User: The target is a DUF732 domain-containing protein from Mycobacterium asiaticum, possibly just one domain: MTLQDHNYTKWLSESGVNYQGRVSTQWMIDQAHTTCSMLDQDPTPATYQATMARLVGGPGNFTQQEAKSTVYAAIQTYCHNHISLVFG

The starting binder is a nanobody, numbered sequentially along its chain: EVQLQASGGGLVQPGGSLRLSCAASGIDTSDYIMSWYRQAPGKQREVVATILSSGVTTYQDSVEGRFTISRDMAKNTVYLQMNSLKPEDTAVYFCNARDKYNLDVQYWGQGTQVTVSS

The predicted pose of the binder on its target:
């Protein structure tokens, strides 16, 4: 795991995203890269919403709130240039 | 009542330094995602630096290596040390506290003006 990966897992833990037992840490990291790739291809509010919806509909059974926190941590850690799409 | 009091702005020459302070009351900054935002005239407000309660930090690409966000837990205050300032850094700077469990809950401070001009 890279330093970025460690920072990402710390962010998830502090945000109360308790994914362990549902999906692996590597799966979470892989999804963070998918989030960034989706936004790199199409940096729009619709795509931002899709990144969260993909997690809610996925194997982790994430709530809307967990998905929002997860995508926020992913963008902050791996693709900060897309942070303007996250409005509080 | 939550209050975030930002201060430390001013007029500096390019290459200069400033330290912004955000004194919080009504919340414990260690329970929040603390950020500095800036807004230049005619532009959208943008996040500049963020610090988690664990001390993990993130920065906008244009300021990384020049700006440092930090927190003094005893004073419940967040700082932004701004070095090697450029005219492009001219903006009103705002402190933000965001609930780490519910990202829709946030508080804003009043802005402090930073002007970088020769």
């Amino acid at each position: 795991m890279t330093l970025q990966d460690h920072n990402y897992t710390k962010w998830l833990s502090e945000s109360g995203v308790n994914y362990q037992g549902r999906v692996s840490t590597q799966w979470m990291i892989d999804q963070a890269h998918t989030t960034c790739s989706m936004l790199d291809q199409d940096p729009t509010p619709a795509t931002y919403q899709a990144t969260m919806a993909r997690l809610v509909g996925g194997p982790g059974n994430f709530t809307q709130q967990e998905a929002k926190s997860t995508v926020y941590a992913a963008i902050q850690t791996y693709c900060h240039n897309h942070i303007s799409l996250v409005f509080g | 009542e939550v209050q975030l009091q930002a201060s430390g702005g001013g007029l500096v020459q390019p290459g200069g330094s400033l330290r912004l302070s955000c004194a919080a009351s009504g919340i414990d900054t260690s329970d929040y995602i603390m950020s500095w935002y800036r807004q230049a005239p005619g532009k959208q407000r943008e996040v500049v630096a963020t610090i988690l309660s664990s001390g993990v930090t993130t920065y906008q690409d244009s300021v990384e290596g020049r700006f440092t966000i930090s927190r003094d837990m005893a004073k419940n205050t967040v700082y932004l040390q701004m070095n090697s300032l450029k005219p492009e850094d001219t903006a009103v700077y705002f402190c933000n506290a965001r609930d780490k469990y519910n990202l829709d809950v946030q508080y804003w401070g009043q802005g402090t003006q930073v002007t970088v001009s020769s």

Where do they meet?

Advisor: On a mostly helical target surface that includes Trp11, Glu14, Lys68, Tyr72 and Gln76, with loop residues His80 and Phe87. The binder uses mainly CDR2 and CDR3. All structures and binding outcomes here are computed, not measured.

User: The binder's CDR3 Asn102 only grazes target Gln65. After N102S, how well does it bind?

Advisor: Probably less well. The variant cannot be placed confidently on the target. So faint a contact hardly explains that, though asparagine may support the loop's shape.

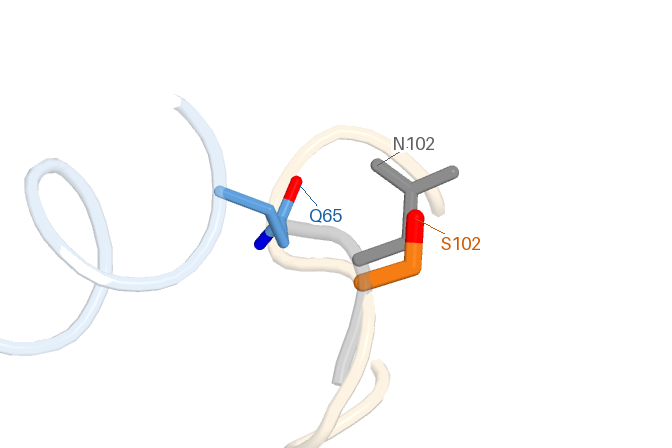
N102S beside target Gln65, with the old side chain gray, the new one orange and target residues blue. Throughout, dashed lines are the polar contacts of just the one model drawn; some don't hold up in repeat predictions, and the text doesn't count them.

User: Tyr59, in CDR2, brushes target His80. How would you classify the effect of Y59F on binding?

Advisor: Predicted binding increases, making this the running best. Phe59 still only brushes His80, while binder Lys100 gains a salt bridge to target Glu14. The hydroxyl seems dispensable, but the local contacts don't explain the gain.

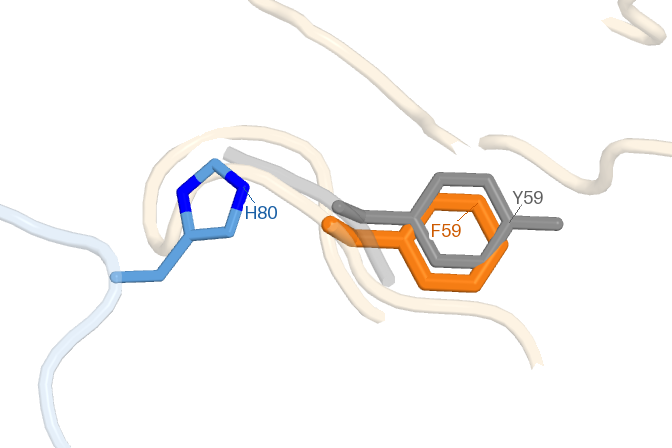
Y59F near target His80.

User: CDR2's Leu52 rests against target Trp11 and Glu14. What does L52I do to the interaction?

Advisor: It tightens it greatly in the prediction, and joins Y59F in the running best. Ile52 touches the same residues, and the Lys100 salt bridge disappears. Isoleucine branches closer to the backbone, which may fit its hydrophobic bulk better against the tryptophan.

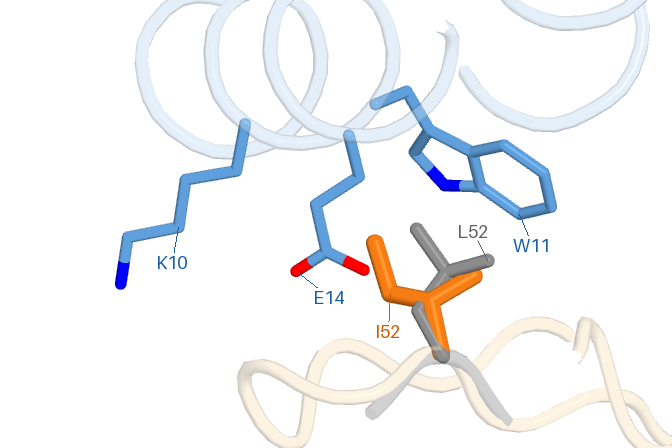
L52I with target Lys10, Trp11 and Glu14.

User: Lys100, in CDR3, now lies against target Glu14. Is K100G likely to be harmful?

Advisor: Yes, predicted binding falls. Gly100 makes a backbone hydrogen bond to target Trp11, but the pose shifts. The binder gains contacts with Tyr72 and Phe87, while its Thr50 and Ile52 leave Trp11 and its Val47 leaves Ile83. Glycine may loosen the loop, besides removing a charge that complements Glu14.

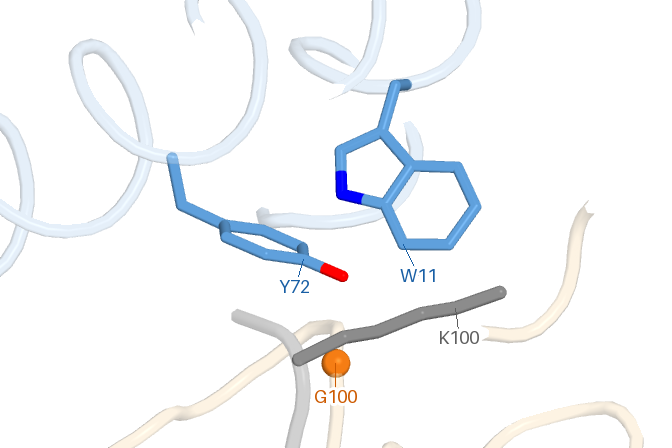
K100G with target Trp11 and Tyr72, the old binder laid onto the new pose.

User: CDR2's Val56 touches target Asn7, Lys10 and Trp11, and CDR3's Arg98 touches target Phe87. Would V56T+R98L be an upgrade?

Advisor: No, a large predicted downgrade, with no reliable docked arrangement. Threonine puts a hydroxyl into a packing position, and leucine removes a charge. Either could be responsible.

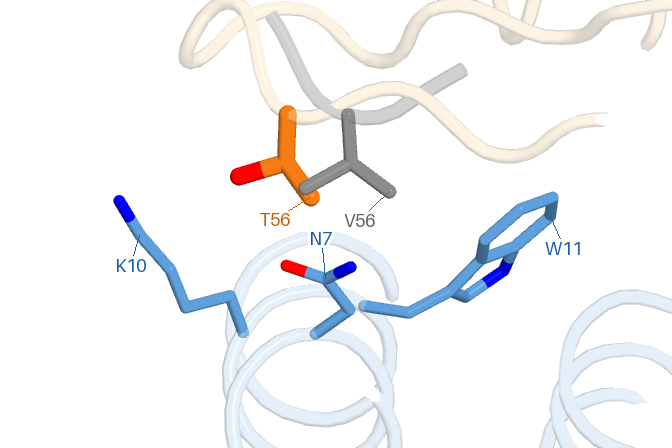
V56T with target Asn7, Lys10 and Trp11.

User: CDR2's Ser54 hydrogen-bonds to target Glu14 through both backbone and side chain. Is S54D a gain, a loss or neutral?

Advisor: A large predicted loss. The binder sits differently, and Asp54 finds no lasting contact. Replacing a hydrogen-bond donor with a negative charge probably repels the glutamate.

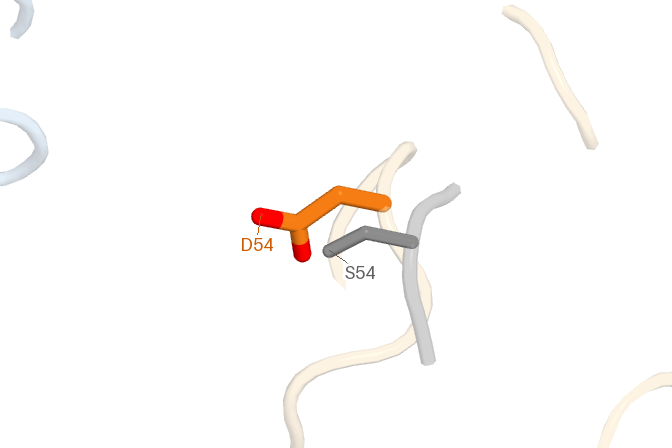
S54D, the old binder laid onto the new pose, with no target residue close enough to draw.

User: Back to the binder's Arg98, against target Phe87. How well does R98I bind?

Advisor: Probably far less well. Ile98 still touches Phe87, and binder Ile33 and Ser54 add packing with target Tyr72 and Glu14, so the contacts don't explain the drop. Arginine's length or charged tip may matter, perhaps through attraction to the aromatic ring.

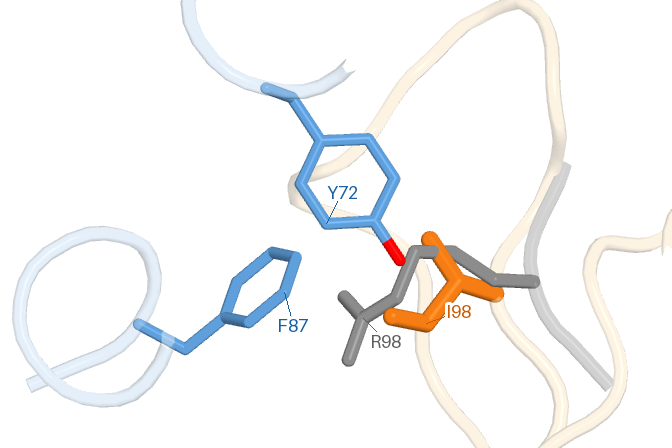
R98I with target Tyr72 and Phe87.

User: CDR3's Leu103 nestles against target Lys68, Tyr72 and Phe87. Does L103F increase binding, decrease it or leave it unchanged?

Advisor: Predicted binding decreases. Phe103 keeps those partners and binder Ile33 reaches Tyr72, but the neighboring Asp104 loses its salt bridge to target Lys68. The larger ring may push that charge pair apart.

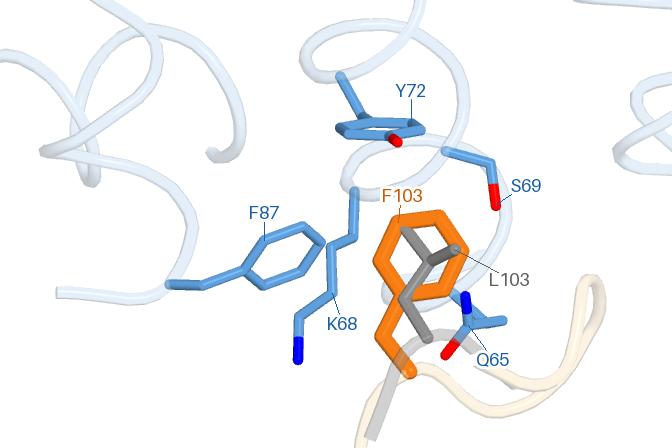
L103F with target Lys68, Tyr72 and Phe87.

User: Binder Val56 touches target Asn7, Lys10 and Trp11, and Phe59 now has a backbone hydrogen bond to target His80. What does V56I+F59L do?

Advisor: It loosens the modelled interaction. Ile56 keeps Asn7 and Lys10 but loses Trp11, as does binder Thr50, and Leu59 only skims His80. CDR2 seems less well seated, though neither swap can be singled out.

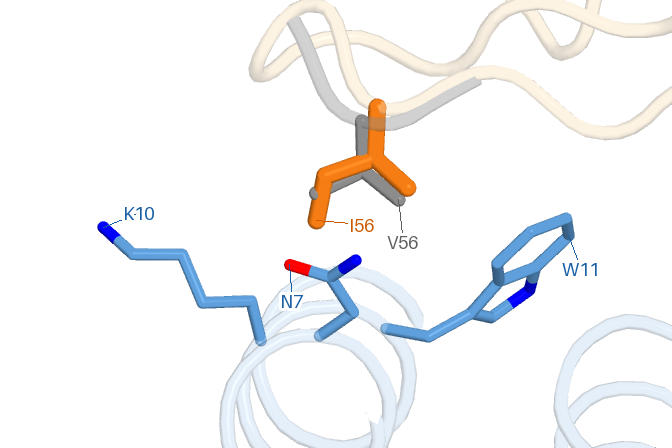
V56I with target Asn7, Lys10 and Trp11.

User: Binder Ile52 contacts target Trp11 and Glu14, while Arg98 contacts Phe87. Is I52D+R98F likely to hurt?

Advisor: Yes, the predicted harm is severe, and the binder's placement becomes uncertain. Aspartate brings a negative charge toward Glu14 and removes hydrophobic cover from Trp11, but losing Arg98 could matter as much.

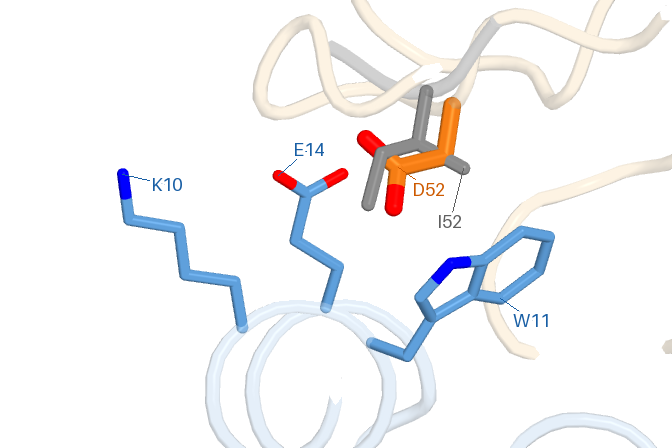
I52D with target Lys10, Trp11 and Glu14, the variant laid onto the earlier design's pose.

User: Suppose I52R+S54Y replaces that same Ile52 and the serine hydrogen-bonded to target Glu14. Is that an upgrade?

Advisor: No, a steep predicted downgrade, without a trustworthy pose. Arginine could in principle pair with Glu14, but both new side chains are bulky and may crowd this part of CDR2. Their effects can't be separated.

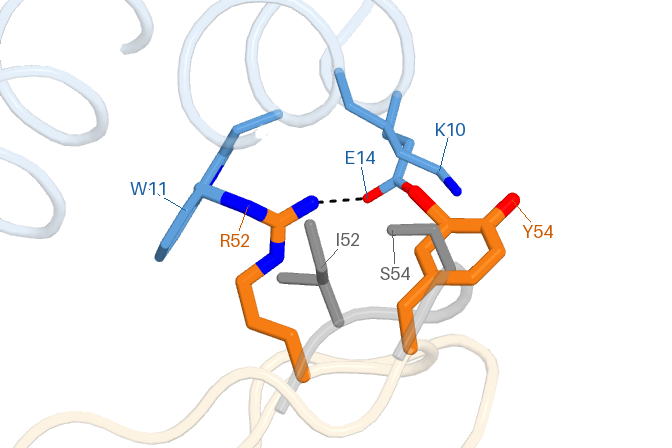
I52R+S54Y with target Lys10, Trp11 and Glu14.

User: In CDR3, Tyr101 lies against target Ser15 and Gly16, and Leu103 against Lys68, Tyr72 and Phe87. How would you label Y101R+L103M?

Advisor: A large predicted loss. Arg101 only grazes Ser15, Gly16 and Gln65. Met103 keeps Lys68 and Tyr72 but loses Phe87, while binder Ile33 gains Tyr72. Thinner CDR3 packing may be the cause, but the blame could lie with either swap.

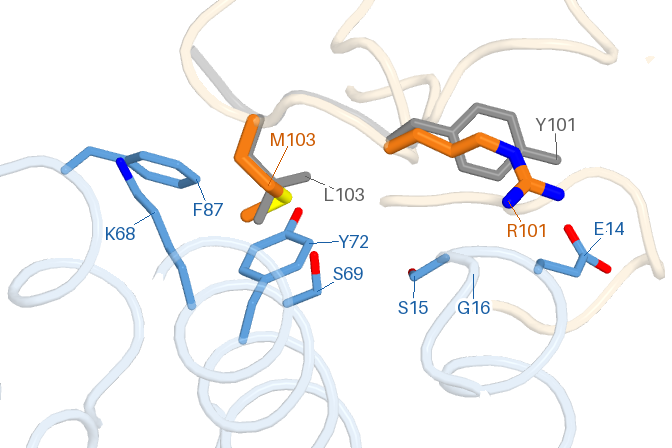
Y101R+L103M with target Ser15, Gly16, Lys68, Tyr72 and Phe87.

User: With binder Ile52 against target Trp11 and Glu14, how well does I52T bind?

Advisor: Probably far less well, although Thr52 keeps both contacts and adds a hydrogen bond to Glu14. Threonine branches like isoleucine but is smaller and polar, so the new bond apparently cannot replace the hydrophobic bulk.

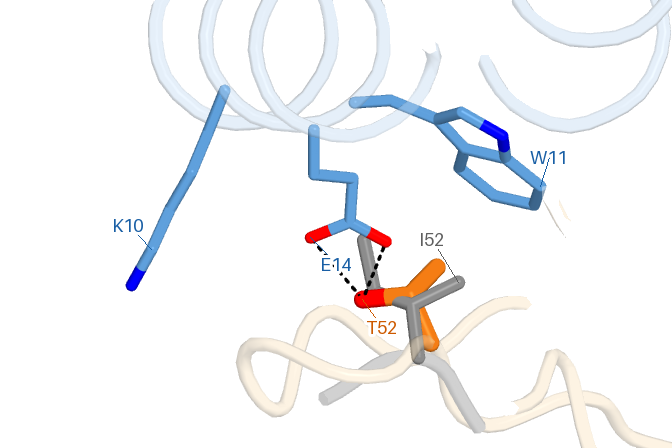
I52T with target Lys10, Trp11 and Glu14.

User: CDR1's Ile33 just reaches target Trp11 and Tyr72, and binder Tyr101 lies against Ser15 and Gly16. How would you classify I33Y+Y101R?

Advisor: Predicted binding increases, and both swaps enter the running best. Tyr33 settles against Trp11 and Tyr72, and Arg101 makes a backbone hydrogen bond to target Gln65. Binder Ile52 adds target Lys10, and Lys100 regains its salt bridge to Glu14. The tyrosine plausibly fills space between the target's aromatic rings, but it is never tried alone, so the credit belongs to the pair.

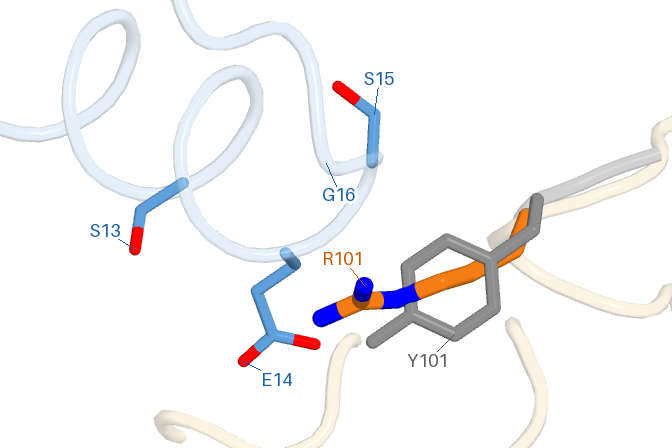
Y101R with target Ser13, Glu14, Ser15 and Gly16.

User: Binder Ile52 now touches target Lys10, Trp11 and Glu14, and Arg98 still touches Phe87. What does I52L+R98M do?

Advisor: It greatly loosens the predicted interaction. Leu52 loses Lys10, and Met98 meets target Tyr72 instead of Phe87. Binder Tyr33 gains contact with Glu14 and hydrogen bonds to the Trp11 and Ser15 backbones, but Thr58 loses target Gln76 and Leu103 loses Phe87. Earlier variants favor both isoleucine and arginine at these positions, so both swaps may contribute.

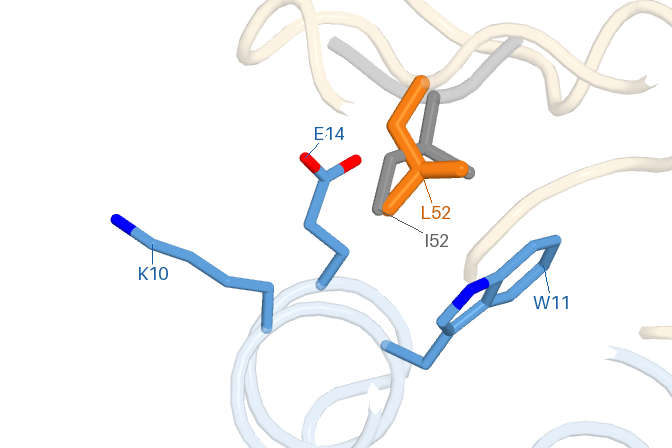
I52L with target Lys10, Trp11 and Glu14.

User: Is I52Y, at that same spot against target Lys10, Trp11 and Glu14, likely to be harmful?

Advisor: Yes, predicted binding drops sharply, and no dependable pose emerges. The ring is probably too large for a space that suits isoleucine.

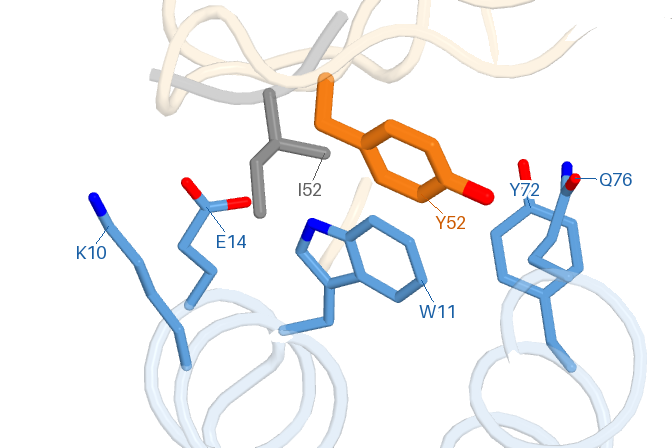
I52Y with target Lys10, Trp11, Glu14, Tyr72 and Gln76.

User: Which design is best overall?

Advisor: The one carrying I33Y+L52I+Y59F+Y101R, which has a confidently modelled interface and is predicted to bind far better than the start: EVQLQASGGGLVQPGGSLRLSCAASGIDTSDYYMSWYRQAPGKQREVVATIISSGVTTFQDSVEGRFTISRDMAKNTVYLQMNSLKPEDTAVYFCNARDKRNLDVQYWGQGTQVTVSS

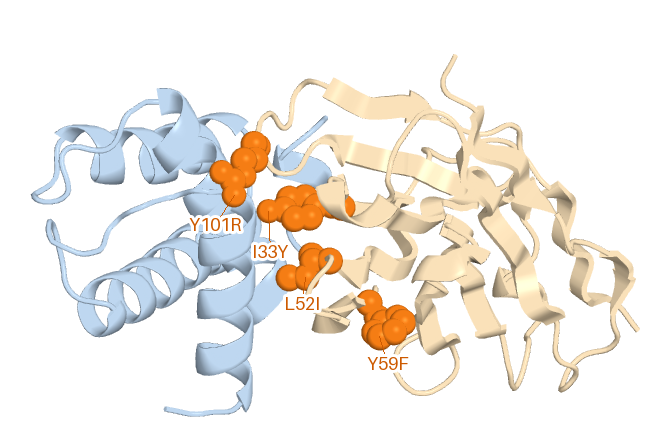
The whole final complex, with the target pale blue, the binder pale orange and side chains that differ from the start as orange spheres.

User: What does this target want from a binder?

Advisor: The predictions favor close packing around target Trp11, above all from isoleucine at binder position 52, alongside Thr50, Thr58 and Tyr33, which also reaches target Tyr72. They favor hydrogen-bond donors and positive charge around target Glu14, supplied by Ser53, Ser54 and Lys100.

Elsewhere they favor the binder's Arg98 against Phe87, Leu103 against Lys68, Tyr72 and Phe87, and Asp104 paired with Lys68. At the edges, binder Val56 covers Asn7 and Lys10, and Thr58 hydrogen-bonds to Gln76. Phenylalanine suits position 59, Asn102 is worth keeping, and Arg101 has support only in combination with Tyr33.

They disfavor negative charge near Glu14, polar or oversized side chains at binder position 52, hydrophobic replacements for Arg98, glycine at 100 and phenylalanine at 103. An added contact is not enough, since several variants gain one and are still predicted to bind less well.